Researcher: This site mixes an exposed strand edge with greasy patches and charges of both signs, and a binder has to compete with water for its polar groups. The target is a VOC domain-containing protein from Burkholderiaceae, possibly just one domain of it.

Target sequence: MHAHLRIARPVANLTRTERMYRDALDLSVLARFEDHDGFSGVMLGRKGLDYHFEFTHCPDHPIAPSPTPEDLIVFYLPDRPEWEAACERATAHDFMPVTSFNPYWDISGQTFEDADGYRIVLQNADWR

Starting minibinder, 64 residues: MEVIVKMQDDDIDAFVATAEEALKNGEANEEAGVTVEEVAGYEVDFIEFFDKDGDRWAKIHLQR

Folding the sequences together gives this model.
Amino acid sequence: MHAHLRIARPVANLTRTERMYRDALDLSVLARFEDHDGFSGVMLGRKGLDYHFEFTHCPDHPIAPSPTPEDLIVFYLPDRPEWEAACERATAHDFMPVTSFNPYWDISGQTFEDADGYRIVLQNADWR
Amino acid sequence: MEVIVKMQDDDIDAFVATAEEALKNGEANEEAGVTVEEVAGYEVDFIEFFDKDGDRWAKIHLQR
Repeated sequence: MHAHLRIARPVANLTRTERMYRDALDLSVLARFEDHDGFSGVMLGRKGLDYHFEFTHCPDHPIAPSPTPEDLIVFYLPDRPEWEAACERATAHDFMPVTSFNPYWDISGQTFEDADGYRIVLQNADWR
Repeated sequence: MEVIVKMQDDDIDAFVATAEEALKNGEANEEAGVTVEEVAGYEVDFIEFFDKDGDRWAKIHLQR
């Protein structure tokens, strides 16, 4: 399967989540929509990436995010200086560094938790 | 530069995927009220979608 990945997640505060992910992961806003059948949302990505995020909020029918500590999105950053800079940006933009539930992710990476409890891992490794 | 277009359907994803090419090849000129020459050298920065008076609209933000 050759496909583009969308990661779709409900959030409590669209403006906060947009800022966090845009600035921590060096992404751009691709689109925004307001009150589209009760949903507002933002798409974050960049030209040439095989993925983007879509965060949504529906004030009239809110969904409380309820991820487990093992619901992860993992970014492989083999270049050590790039990985260090990404960890610094994540911390600077309100991602909380946390101890991973599976200790494997603490060997060569750093797990971060966003404002809704969603977790990302910045893994200093190549996936090959 | 901002270009406002009334959408013909409700497919936001298709609009985001094709908007830049449509402006560059002249497909959006009639609905957007701009020429290929006016948008030459620009690229799409991001797109905002909104409803107004029962119609769906897209605001295309262009940058150089």

How do they meet?

Modeller: All structures and binding effects here are computed, not measured. The binder's second strand pairs with the target strand around Leu30 and Arg32. Its first helix lies against the target's Arg6, Phe33, His36 and Lys47, and its third strand also reaches His36. Each variant is compared with the parent, meaning the best design so far.

Researcher: How does the binder fare with the edit Glu20Ile, compared with the starting design?

Modeller: Worse; predicted binding drops. Glu20, on the first helix, forms a salt bridge with the target's Lys47. Isoleucine has no charge to offer the lysine, which may explain the loss, though the variant cannot be placed reliably on the target. The parent stays.

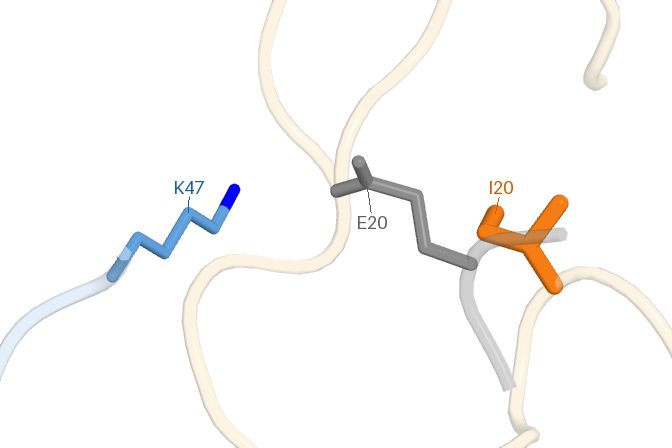
Glu20Ile beside the target's Lys47, with the old side chain gray, the new one orange and target residues blue. Throughout, dashed lines are the polar contacts of just the one model drawn; the text counts only contacts that most of the models share.

Researcher: After Glu48Tyr, does binding go down?

Modeller: Yes, it is predicted to fall sharply. Glu48, on the second strand, makes a salt bridge with the target's Arg32, and with tyrosine no dependable pose emerges. The charge pair probably helps hold the strands in register, so glutamate stays.

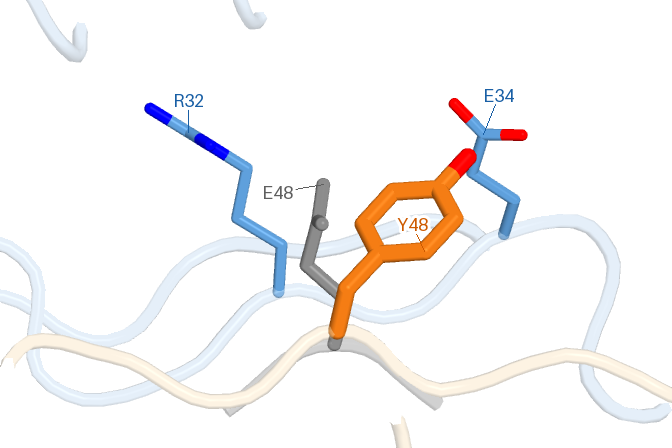
Glu48Tyr laid onto the parent's pose, with the target's Arg32 and Glu34.

Researcher: Should Asp13Phe bind worse than the parent?

Modeller: Yes, it is expected to, and it is set aside. Asp13, on the first helix, pairs with the target's Arg6 while sitting near the like-charged Glu54. The variant's placement is uncertain, but I infer that losing the salt bridge and adding a bulky ring outweigh any relief from repulsion.

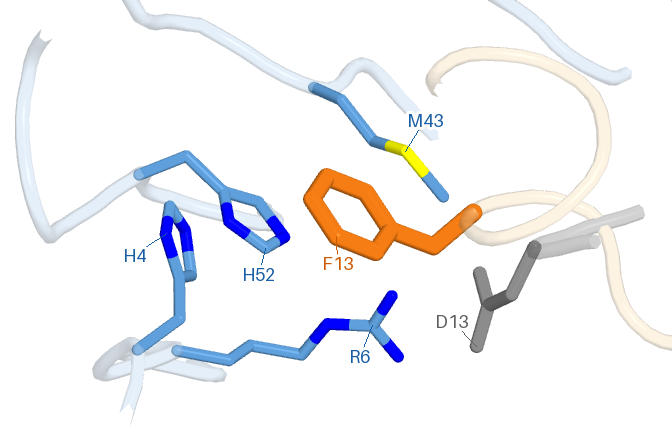
Asp13Phe among the target's His4, Arg6, Met43 and His52.

Researcher: Characterise the effect of Ile47Ala.

Modeller: Unfavourable: modelled binding suffers. Ile47, on the second strand, makes backbone hydrogen bonds with the target's Leu30 and Arg32. Alanine has the same backbone groups, yet gives no trustworthy pose. It favours strands less than isoleucine does, so the pairing edge may be less well formed. Isoleucine stays.

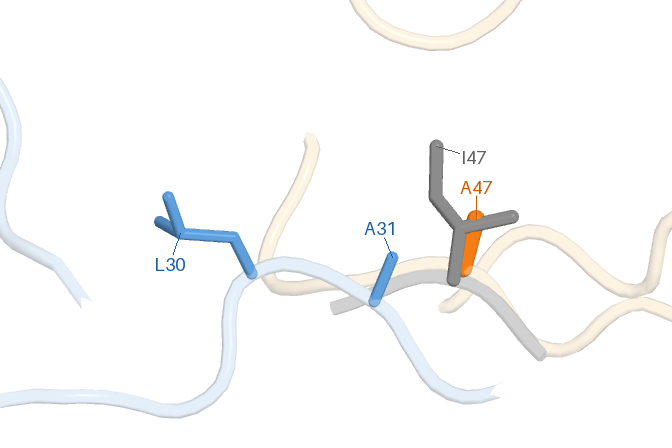
Ile47Ala opposite the target's Leu30 and Ala31.

Researcher: Do Asp10Thr, Ile47Tyr and Glu48Tyr together leave binding unchanged?

Modeller: No, predicted binding goes far down, and none is kept. In the parent, the loop residue Asp10 only grazes the target's His36, Ile47 pairs the strands, and Glu48 bridges to the target's Arg32. The new contacts are too uncertain to read. Glu48Tyr is very damaging alone and could suffice, leaving the other edits' effects unknown.

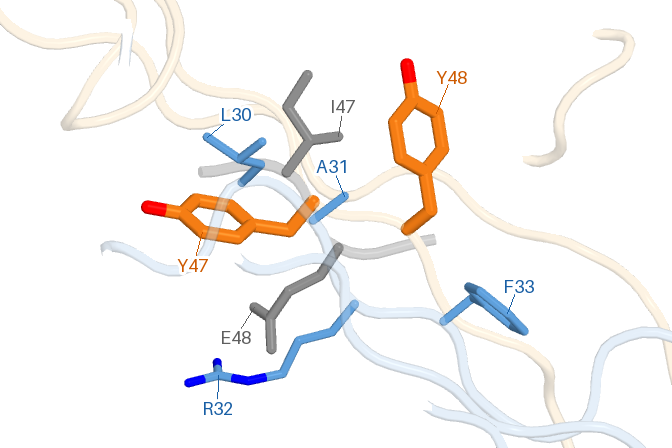
Ile47Tyr and Glu48Tyr laid onto the parent's pose, with the target's Leu30, Ala31, Arg32 and Phe33.

Researcher: Does Ile47Val make it bind better?

Modeller: No, computed binding stays about the same, so the parent stands. Valine keeps the backbone hydrogen bonds to the target's Leu30 and Arg32. Like isoleucine and unlike alanine, it branches at the beta carbon, suggesting that this position values a strand-favouring shape.

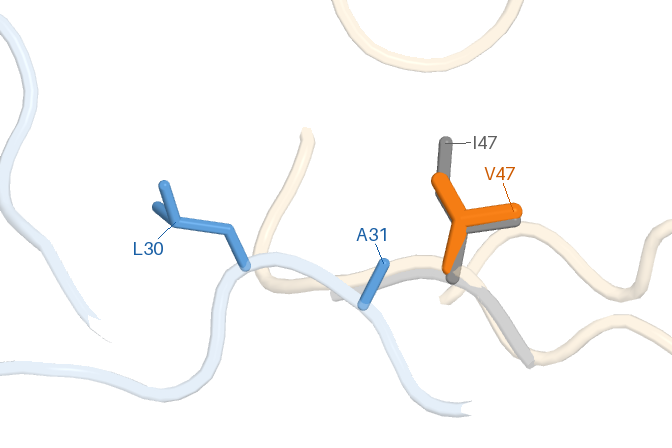
Ile47Val opposite the target's Leu30 and Ala31.

Researcher: I'm deciding whether to order Arg56Phe. Is it better or worse than the parent?

Modeller: Better; predicted binding improves. Arg56, on the third strand, hydrogen-bonds to the target's His36 and rests against it. Phenylalanine gives up the bond but keeps the packing, and a rigid ring may suit the histidine better than a flexible, charged chain does. The binder's Asp10 now sits near the target's like-charged Asp37, but the variant still becomes the parent.

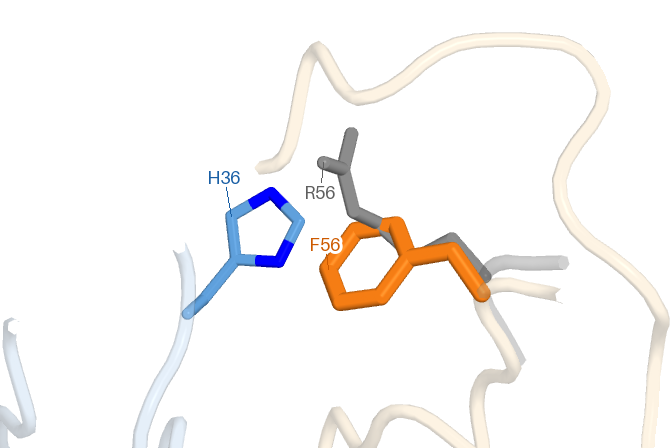
Arg56Phe beside the target's His36.

Researcher: With Asp51Asn, does binding go down?

Modeller: No, it is predicted to go up instead. Asp51, on the second strand, hydrogen-bonds to the target's His36, whereas asparagine bonds to the backbone of the target's Glu34 and Asp35. Its neutral amide can donate hydrogen bonds, which probably suits this acidic stretch. His36 also gains a backbone hydrogen bond from the binder's Asp10 and packing from its Ile12. The edit is carried forward.

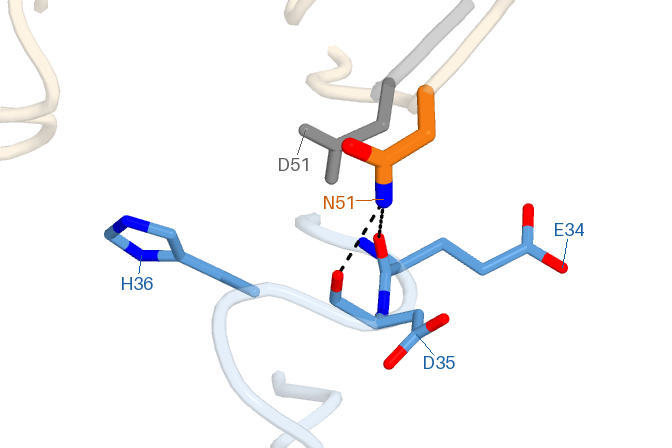
Asp51Asn with the target's Glu34, Asp35 and His36.

Researcher: Should a variant with Val3Leu, Ala28Leu and Asn29Ala bind worse than this parent?

Modeller: No, it is expected to bind better, and all three are kept. Position 3 is on the binder's first strand, and 28 and 29 are on its second helix. None touches the target consistently before or after, so contacts don't explain the gain. A steadier fold is possible, but no single edit can take the credit.

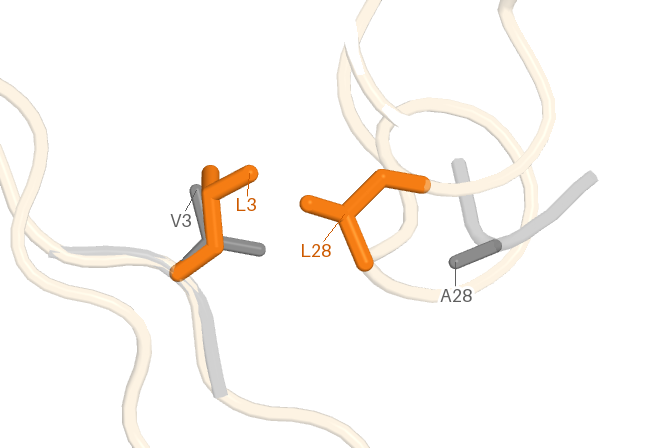
Val3Leu and Ala28Leu, with no target residue near enough to be drawn.

Researcher: How would you characterise Phe56Ala?

Modeller: Unfavourable: predicted binding suffers, so phenylalanine stays. Alanine loses the packing against the target's His36, and the binder's Asn51 loses its bond to the target's Glu34 backbone. The ring seems both to cover the histidine and to support the neighbouring contacts.

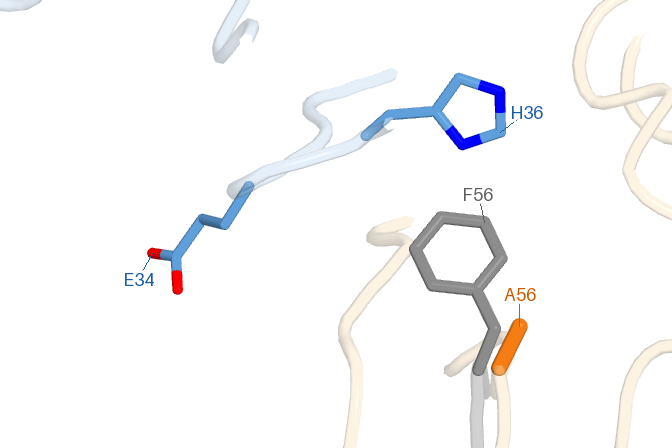
Phe56Ala with the target's Glu34 and His36.

Researcher: Does Glu43Thr leave binding unchanged?

Modeller: Yes, roughly unchanged in the prediction, and the parent stays. Glu43, on the second strand, forms a salt bridge with the target's Lys47, which threonine only brushes. The bridge may be worth little, as is common for charges exposed to water, or new packing of the binder's Asp10 against the target's His36 may compensate.

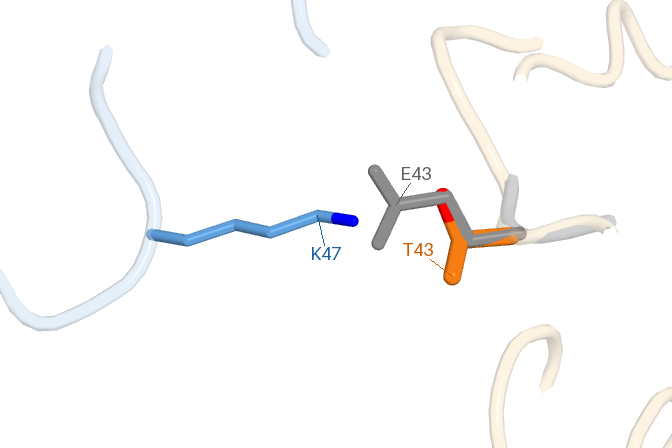
Glu43Thr beside the target's Lys47.

Researcher: Does Phe49Ile improve binding?

Modeller: No, it is modelled to bind worse and is dropped. Either residue, on the second strand, pairs with the backbone of the target's Arg32 and Glu34 and lies against Phe33. With isoleucine, the binder's Val16 gains contact with the target's Ala31, but Asn51 loses its bonds to the target's Glu34 and Asp35 backbone. The aromatic ring may seat this end of the strand better.

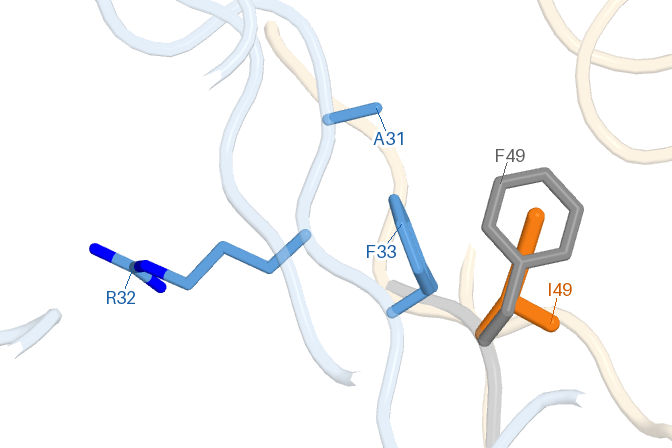
Phe49Ile with the target's Ala31, Arg32 and Phe33.

Researcher: How does the combination of Asp10Asn, Glu48Trp and Phe50Asn fare against the parent?

Modeller: Far worse; predicted binding drops steeply, and none is kept. Asn10 retains the backbone bond to the target's His36 and removes the like charge near Asp37. Position 50, on the second strand, just skims the target's Glu34 either way. Trp48 trades the salt bridge for glancing contact with the target's Arg32 and Glu34, and the binder's Asn51 loses its bond to that glutamate's backbone. Given Glu48Tyr, I suspect the missing bridge, though this variant doesn't isolate it.

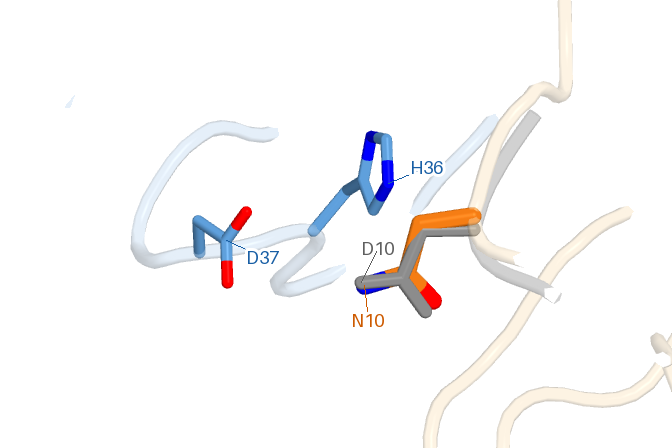
Asp10Asn with the target's His36 and Asp37.

Researcher: After Asp10Asn, Asp13Glu and Asn51Arg, does binding go down?

Modeller: Yes, computed binding goes down a long way, so the parent stands. Asn10 again keeps its bond to the target's His36, and Glu13 still bridges to the target's Arg6 near Glu54. Arg51 holds the target's backbone at Asp35 but no longer at Glu34. The longer side chains may fit poorly, but these modest contact changes don't fully explain so large a loss.

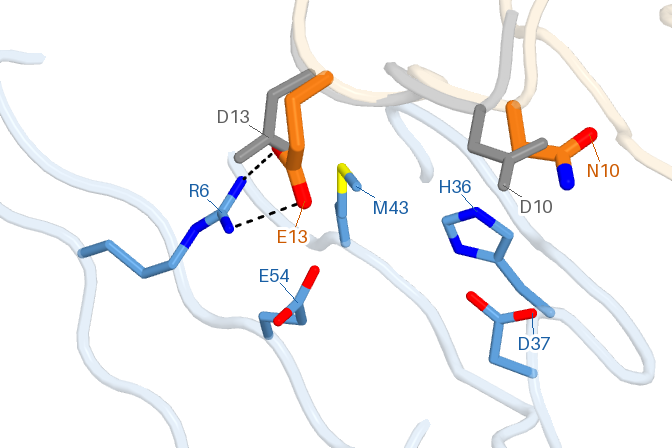
Asp13Glu and Asp10Asn with the target's Arg6, His36, Asp37, Met43 and Glu54.

Researcher: Should we expect weaker binding from Asp10Glu, Phe46Ile and Phe49Ile together?

Modeller: Yes, it is predicted to be far weaker, and the edits are discarded. In the parent, Asp10 bonds to the target's His36, while the second strand's Phe46 covers the target's Val29 and Leu30, and its Phe49 meets the target's Phe33. The variant has no reliable placement. Losing both rings plausibly erodes the hydrophobic contact, but only Phe49Ile has been examined alone.

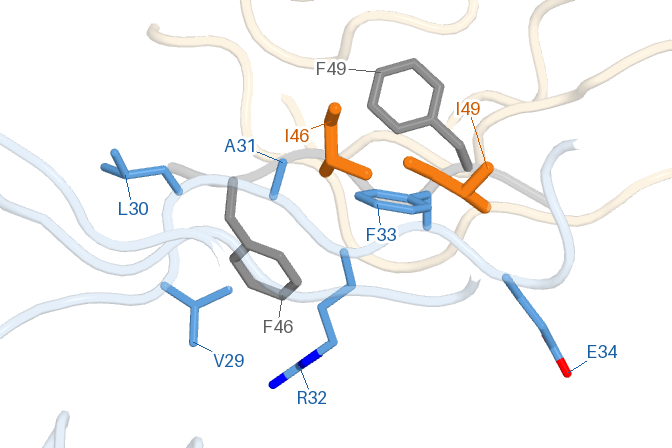
Phe49Ile and Phe46Ile laid onto the parent's pose, along the target's Val29 to Glu34.

Researcher: Characterise the combined effect of Asp13Gln, Ile47Trp and Phe50Lys.

Modeller: Strongly unfavourable: modelled binding suffers badly, and the parent stays. Trp47 keeps the strand pairing and adds packing on the target's Ala31, while Lys50 leans on the target's Glu34. The binder's Asp10 gains packing on the target's His36. Asn51 settles against the target's Asp35 and swaps its side-chain bond to Glu34 for one between backbones. However, Gln13 loses the salt bridge to the target's Arg6, and the binder's Glu43 loses its own to the target's Lys47. The added contact apparently cannot repay the lost charge pairing or any strain from tryptophan, though the edits cannot be separated.

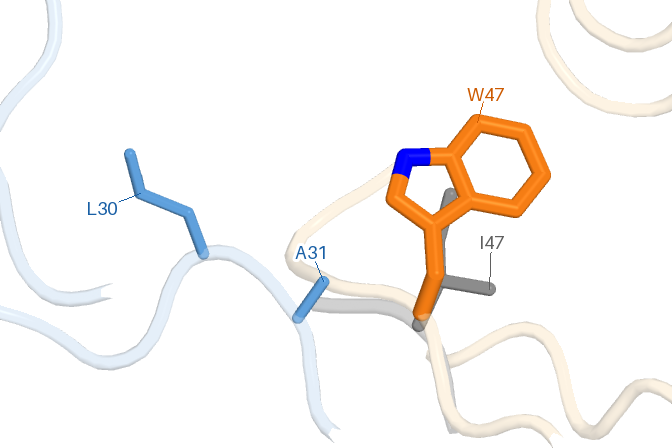
Ile47Trp opposite the target's Leu30 and Ala31.

Researcher: Which design ranks best overall?

Modeller: The one carrying Val3Leu, Ala28Leu, Asn29Ala, Asp51Asn and Arg56Phe. It is predicted to bind far better than the start, with a confidently modelled interface.

Its sequence: MELIVKMQDDDIDAFVATAEEALKNGELAEEAGVTVEEVAGYEVDFIEFFNKDGDFWAKIHLQR

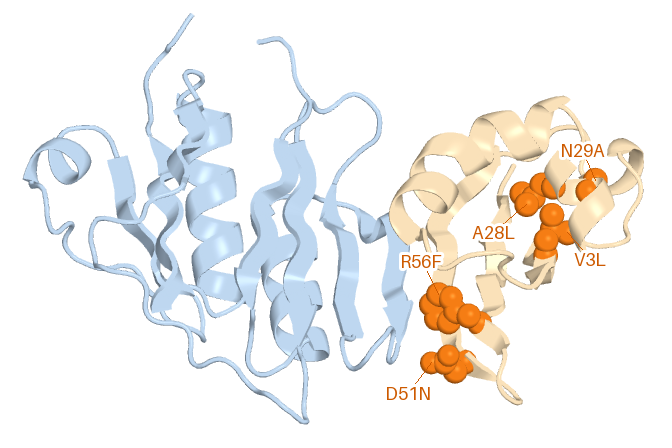
The whole final complex, with the target pale blue, the binder pale orange and side chains that differ from the start as orange spheres.

Researcher: What does this target want from a binder?

Modeller: The predictions favour a strand that pairs with the target's Leu30, Arg32 and Glu34 through binder positions 47 and 49, with isoleucine or valine at 47 and phenylalanine at 49. They favour Phe56 against the target's His36, and a neutral amide, Asn51, along the backbone of its acidic Glu34 and Asp35. The binder's Ile12 and Phe46 add hydrophobic packing, though neither is tested alone.

They also favour acids facing the target's arginines: Glu48 for Arg32 above all, and Asp13 for Arg6. Near the target's Lys47, binder position 43 tolerates threonine, while Glu20 is preferred over isoleucine even though its bridge is absent from the final interface. Away from the target, Leu3, Leu28 and Ala29 are favoured as a group.

The predictions argue against aromatic replacements at 13 or 48, alanine at 47 or 56, and isoleucine at 49.